Shaping a minibinder against a DUF892 family protein

A phenylalanine sits among leucines and valines on a helical face of our target, a DUF892 family protein from Pseudomonadota, with charged side chains nearby. Our binder is a 66-residue minibinder with two helices. All structures here are modeled, so every effect on binding is a prediction, not a measurement.

Target sequence: MANNTNKQHETMVKWLRDLHATERGAADTLDRLAERLGRHPQLVTRLQQHWREKEEQIRAIEANLKRLNADPSRVKDTATRFKSLMDTFATVVASDEPVKDCLTLYALKHYEIASYIALATAARELSDAEITSMCERHLEQDRAMTEFLGTQLAEVTLDNLRP

Starting binder: NEEEEEERKREIKEKIVESALDILGAFMKAYEEKKKNGELDEEDSEMMRMFALALIAGVYDVNKKI

Here is the predicted structure of the unmutated complex.
Amino acid sequence: MANNTNKQHETMVKWLRDLHATERGAADTLDRLAERLGRHPQLVTRLQQHWREKEEQIRAIEANLKRLNADPSRVKDTATRFKSLMDTFATVVASDEPVKDCLTLYALKHYEIASYIALATAARELSDAEITSMCERHLEQDRAMTEFLGTQLAEVTLDNLRP
Amino acid sequence: NEEEEEERKREIKEKIVESALDILGAFMKAYEEKKKNGELDEEDSEMMRMFALALIAGVYDVNKKI
Repeated sequence: MANNTNKQHETMVKWLRDLHATERGAADTLDRLAERLGRHPQLVTRLQQHWREKEEQIRAIEANLKRLNADPSRVKDTATRFKSLMDTFATVVASDEPVKDCLTLYALKHYEIASYIALATAARELSDAEITSMCERHLEQDRAMTEFLGTQLAEVTLDNLRP
Repeated sequence: NEEEEEERKREIKEKIVESALDILGAFMKAYEEKKKNGELDEEDSEMMRMFALALIAGVYDVNKKI
């Protein structure tokens, strides 16, 4: 029983580190795409609003990592690894197409939602109310943004198909 | 009219799928390049696979709603 709880705790902390890295990458992506999507001002405004939500989300994740005594070097290493993968992907795609920009962000949102669902499940099993509550708040924000992106993806695509 | 709207929806869905396939192709190219250079460990490979799955899930979700 104690050994199983320790493994569950280590998994939760690992997923929290992974999520922290993901959200830092998402914030960078939002910032980059807001600069490239200037022909879609309503989308840019919502991206900037969501960027501020991401900053608050990152601070909440960091507070929980600190509460759980997560190793700062492991946190930094995870973030660096994620950024390296994303930079490599951006180099290969070499895209300036709004459909692909929106689709990349939309995919990232689905990855974030899945990550929060997994983390919330682990946090509930361990009776960690702070992480459970955090995940519920962040999921609400990310699901709303994902739904908005879905509506915008159709419009951006239609604009791409009609000169 | 409704026939024109349905044709437009089909065109949108097809463009989204084409764009997703382009992204996946670029992603697989980056994956293969890193693997060839010995730059992928198991955690890197897992992150790349999960993002690819998220893209596929996202395309399925949005195209169902259009």

That phenylalanine is the target's F89. The binder's first helix runs past it and the target's L158, T157, K100 and V92, while the second lies along the target's R81, L85, A107 and Y106. Every swap is in the binder, and each step is built on and compared with the best design so far.

What does S19->N/F27->M do in the first helix? Prediction: the calculation has no real preference, and we keep the starting design. N19 gains a hydrogen bond to the target's K100 and contact with V99, while M27 meets F89 as the phenylalanine did. The binder's K15 loses its salt bridge to the target's E97, so gain and loss may cancel.

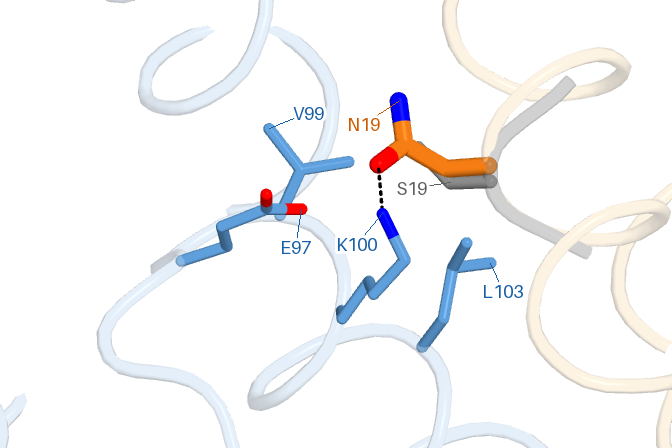
S19->N near the target's V99 and K100, with the old side chain gray, the new one orange and target residues blue. Dashes in these pictures mark polar contacts in a single prediction; the discussion ignores those that don't recur across predictions.

How does L55->A/D61->Y fare in the second helix? Prediction: it is disfavored by the calculation. Alanine still touches the target's A107 but is too short for L103. Tyrosine gives up the hydrogen bond that D61 makes to the target's Y106 and only grazes that ring. Either loss could be responsible.

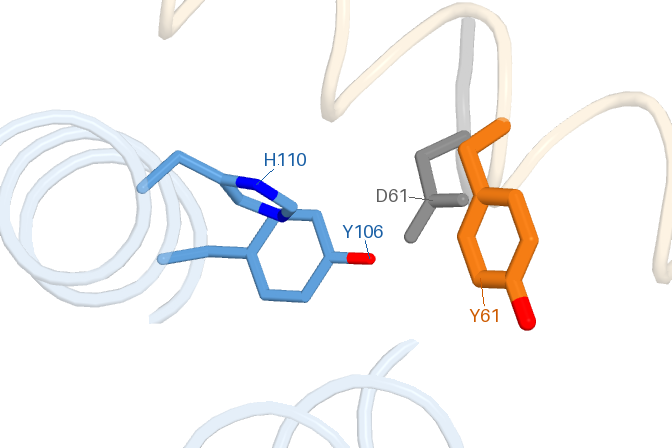
D61->Y with the target's Y106 and H110.

Back in the first helix, what about K15->L/A20->E? Prediction: the calculation strongly disfavors it. Leucine keeps contact with the target's T157 and L161 and adds N160, but cannot form a salt bridge with E97. E20 puts a charge near the target's hydrophobic L103, which may be costly. The binder's D61 also loses its hydrogen bond.

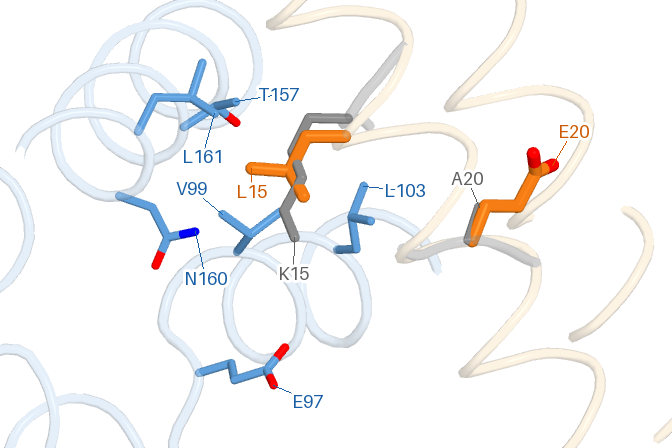
K15->L/A20->E among the target's E97, L103, T157 and L161.

Now take I12->L/M50->I, a swap in each helix. What happens? Prediction: the pair is disfavored. L12 keeps the target's T157 and L158 and adds A154, and I50 still rests against Y111. However, the binder's V62 and I66 lose the target's G150 and A154, respectively. Leucine may be displacing the binder's tail.

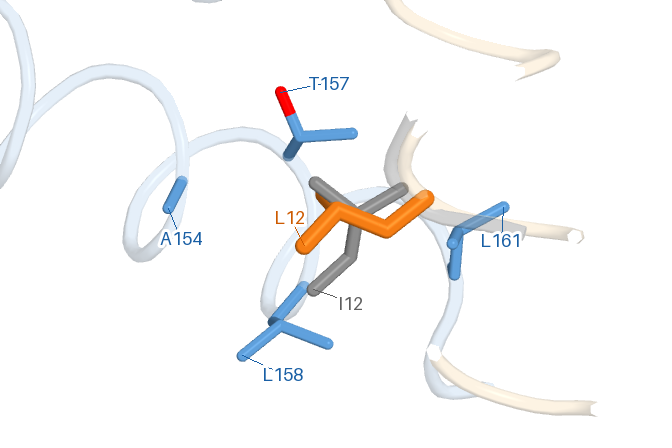
I12->L beside the target's A154, T157 and L158.

What comes of E11->R/L55->K? Prediction: it is strongly disfavored, and the model cannot place the binder reliably. E11 only skims the target's L161, whereas L55 lies against L103 and A107. Burying a lysine's charge there is a plausible cause, though we have no dependable new contacts to inspect.

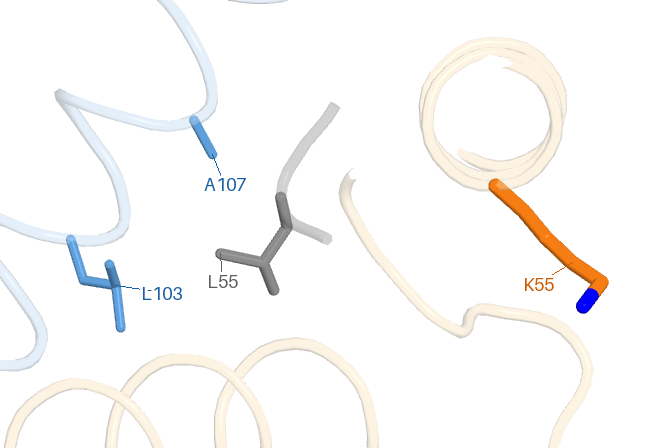
L55->K, laid onto the earlier design's pose, with the target's L103 and A107.

And D41->E/D44->S, where the loop enters the second helix? Prediction: it is neither favored nor disfavored, and is not kept. E41 preserves a salt bridge to the target's R81, while S44 gives one up and hardly reaches L85. With the binder's E43 also serving that arginine, the charge at 44 appears dispensable.

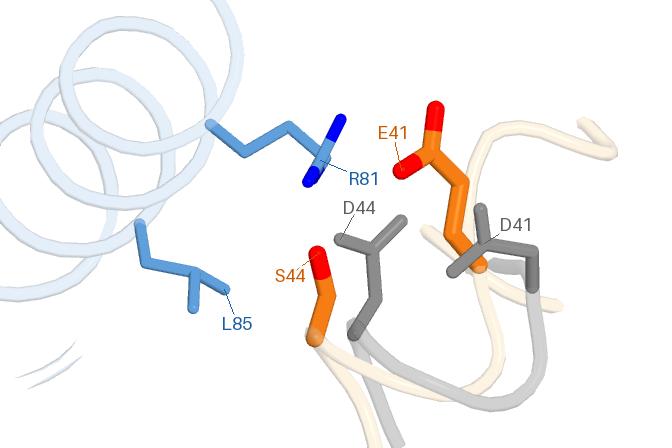
D41->E/D44->S near the target's R81 and L85.

What if we make D22->R/I66->M, in the first helix and at the chain's end? Prediction: the calculation disfavors this by a wide margin. D22 forms a salt bridge with the target's K100, but arginine finds no lasting partner. M66 largely slips off the target's A154, and the binder's K15 loses E97. Weakened charge pairing probably contributes.

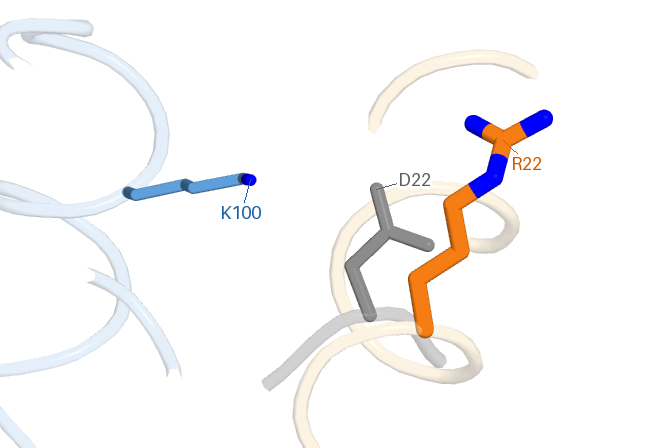
D22->R with the target's K100.

How about F51->Y/V62->I, both in the second helix? Prediction: disfavored. Y51 keeps the target's A107 and L108, adds F89, and hydrogen-bonds to the backbone of T104. I62 meets the target's Y106, G150 and L153, just as valine does. The contacts do not explain the result, although burying a hydroxyl can cost more than its hydrogen bond repays.

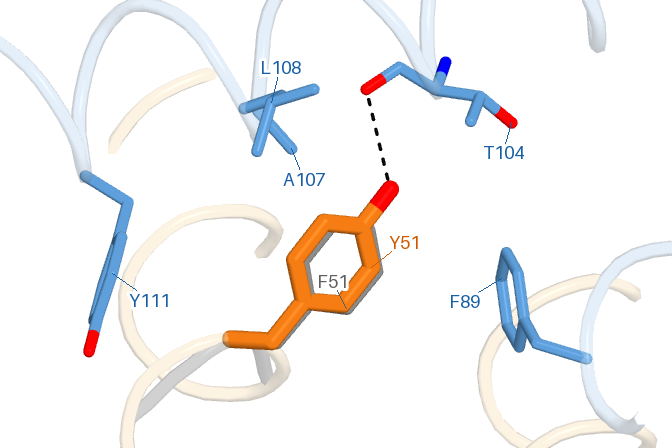
F51->Y among the target's F89, T104, A107 and L108.

Where does D22->R/L55->I leave us? Prediction: this pair is heavily disfavored. R22 now sits against the target's K100, positive beside positive, and I55 keeps A107 but loses L103. Both steps with R22 fare very poorly, which suggests a preference for acid here, though neither tests the swap alone.

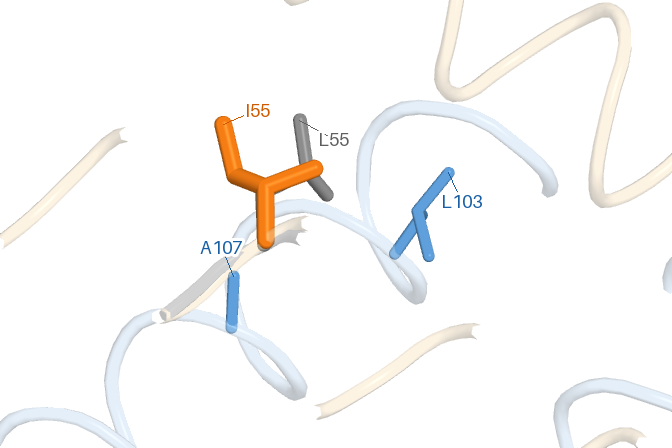
L55->I with the target's L103 and A107.

What do you expect from I16->E/A20->V, a turn apart in the first helix? Prediction: the calculation strongly disfavors it and finds no trustworthy binding arrangement. I16 nestles against the target's L153 and T157, where a carboxylate would probably be starved of water. Valine also adds bulk near the target's L103, so the blame cannot be divided.

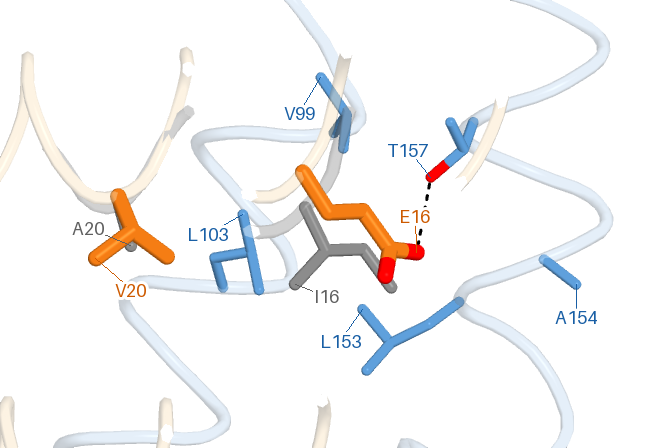
I16->E/A20->V near the target's L103, L153 and T157.

Near the start of that helix, how does R8->E/K15->G come out? Prediction: it is disfavored by the calculation. E8 turns a repulsion from the target's R162 into a salt bridge and keeps L158. But G15 gives up the target's E97 and L161 and scarcely meets T157. Glycine also tends to destabilize helices, and these costs may outweigh the new bridge.

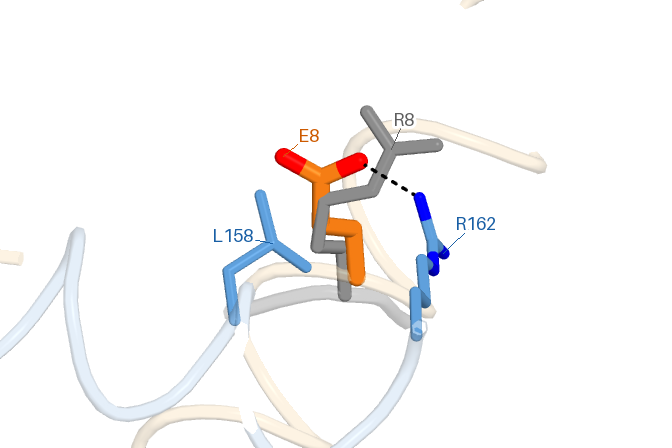
R8->E with the target's L158 and R162.

What follows from F27->M/I66->F? Prediction: the calculation disfavors the combination. This time M27 has no consistent contact with the target, leaving F89. F66 stays on the target's A154, but the binder's V62 loses G150 and its K34 loses T88. Since M27 was tolerated earlier, the larger terminal residue is a reasonable suspect.

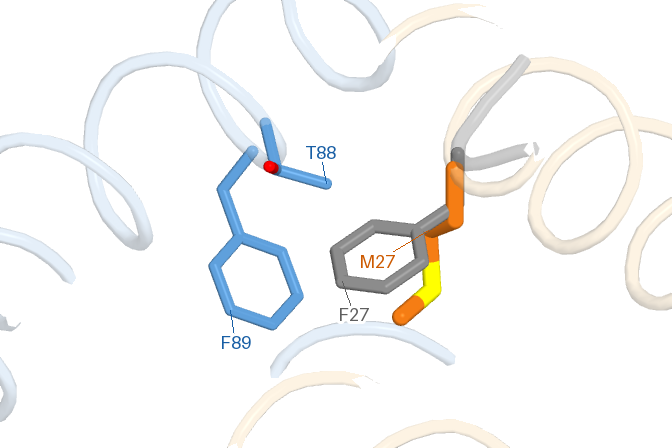
F27->M near the target's T88 and F89.

And I23->M/F27->M, neighbors on one face of the first helix? Prediction: it is favored by the calculation and becomes the best design so far. M23 keeps the target's F89, K100 and L103 and extends to T104, while M27 holds F89. The binder's F51 gains the target's L85, and its K34 trades T88 for a hydrogen bond to S84. Flexible methionines may fit together better around F89; M27 brought no improvement in its other pairings.

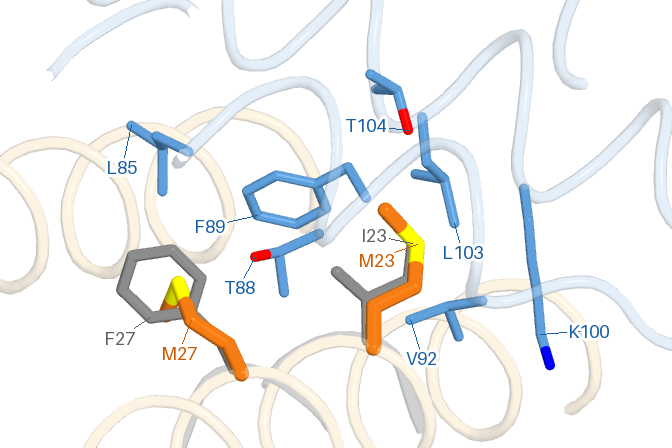
I23->M/F27->M among the target's F89, K100, L103 and T104.

With both methionines carried forward, what does A26->K/I66->F do? Prediction: it is sharply disfavored. K26 still touches the target's V92 but brings positive charge close to K100, echoing R22. F66 keeps the target's A154, and again the binder's V62 loses G150. Repulsion and a disturbed tail may both matter.

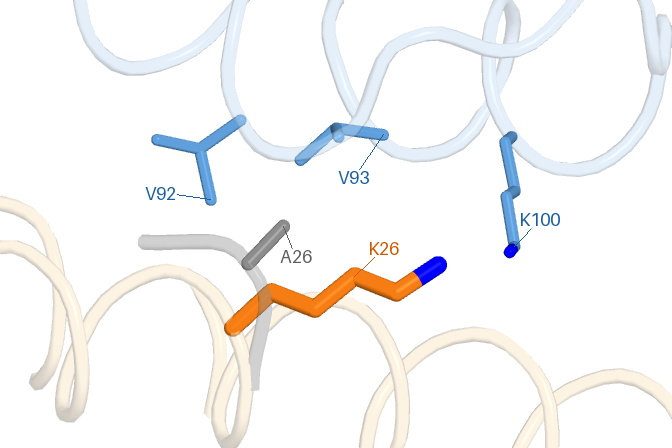
A26->K beside the target's V92, V93 and K100.

How do the adjacent swaps E11->D/I12->L fare? Prediction: the calculation disfavors them. D11, like glutamate, only brushes the target's L161. L12 touches the target's A154, T157 and L158, as I12 now does. Yet the binder's I66 loses A154, as in the earlier step with L12, hinting that side-chain branching matters here.

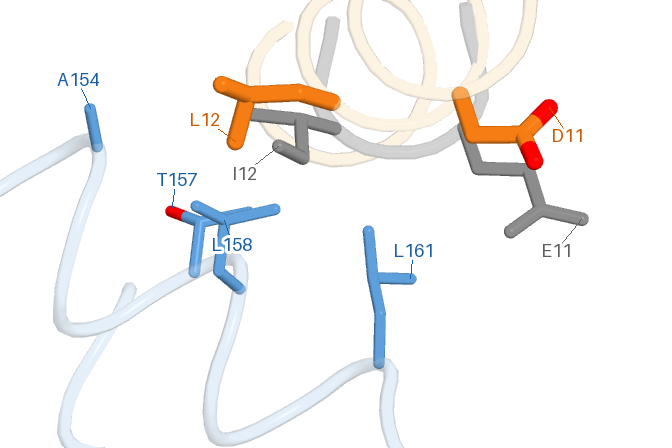
E11->D/I12->L near the target's A154, L158 and L161.

What about D44->L/G58->A in the second helix? Prediction: this pair is favored, and we carry it forward as the best design so far. L44 trades a salt bridge with the target's R81 for hydrophobic contact with L85. A58 settles against the target's Y106 and H110, which glycine hardly reached. Both swaps also suit a helix, and either could supply the gain.

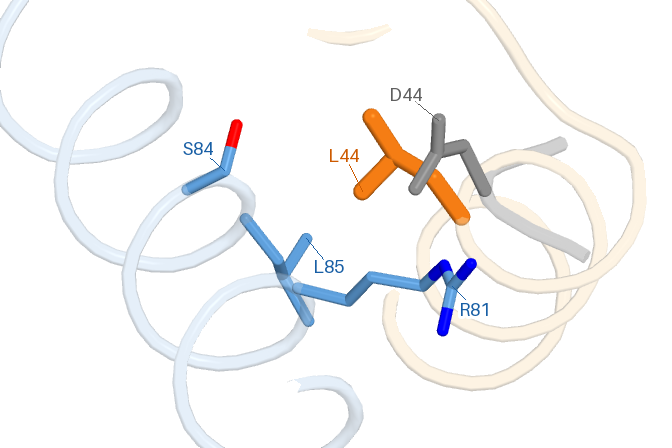
D44->L with the target's R81, S84 and L85.

What happens with A20->M/F51->M, a swap in each helix? Prediction: it is strongly disfavored by the calculation. M51 keeps the target's L85, F89 and Y111 but loses A107 and L108, perhaps for want of the broad ring. M20 gains no real hold on the target's L103, and the binder's I16 loses L153, which could signal crowding.

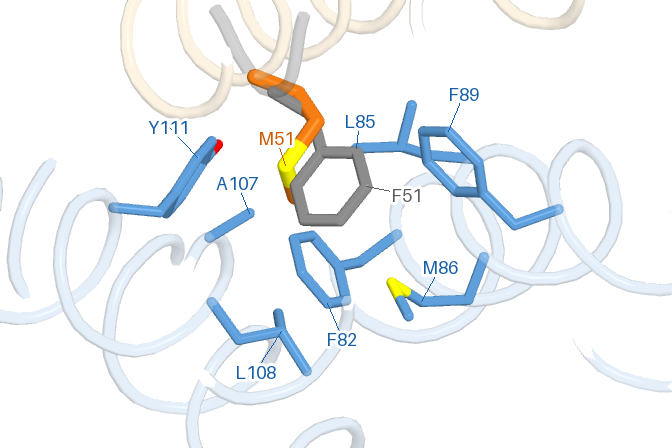
F51->M among the target's L85, F89, A107, L108 and Y111.

The best design overall carries I23->M/F27->M/D44->L/G58->A. The calculation strongly favors it over the start and models its interface with confidence.

Final binder: NEEEEEERKREIKEKIVESALDMLGAMMKAYEEKKKNGELDEELSEMMRMFALALIAAVYDVNKKI

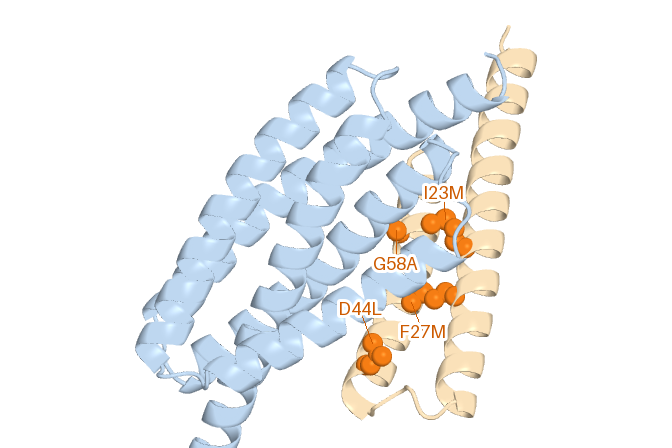
The final complex, with the target pale blue, the binder pale orange and the side chains that differ from the start as orange spheres.

So what does this target want? Because the swaps come in pairs, preferences at single positions remain inferences. The predictions favor a hydrophobic center: binder M23 and M27 around the target's F89, F51 spanning its L85 to L108, and L55 reaching its L103. They also favor binder L44 against the target's L85 together with a small A58 against its Y106 and H110. Toward the target's L153 to L158, they favor keeping the binder's I12, I16, V62 and I66.

Around that center, the predictions favor complementary polar groups: binder D22 for the target's K100, K15 for its E97, D41 and E43 for its R81, and D61 for its Y106 and H110. They argue against positive charge near the target's K100, charge at binder positions 16 or 55, anything larger than alanine at 20, and extra bulk at 66.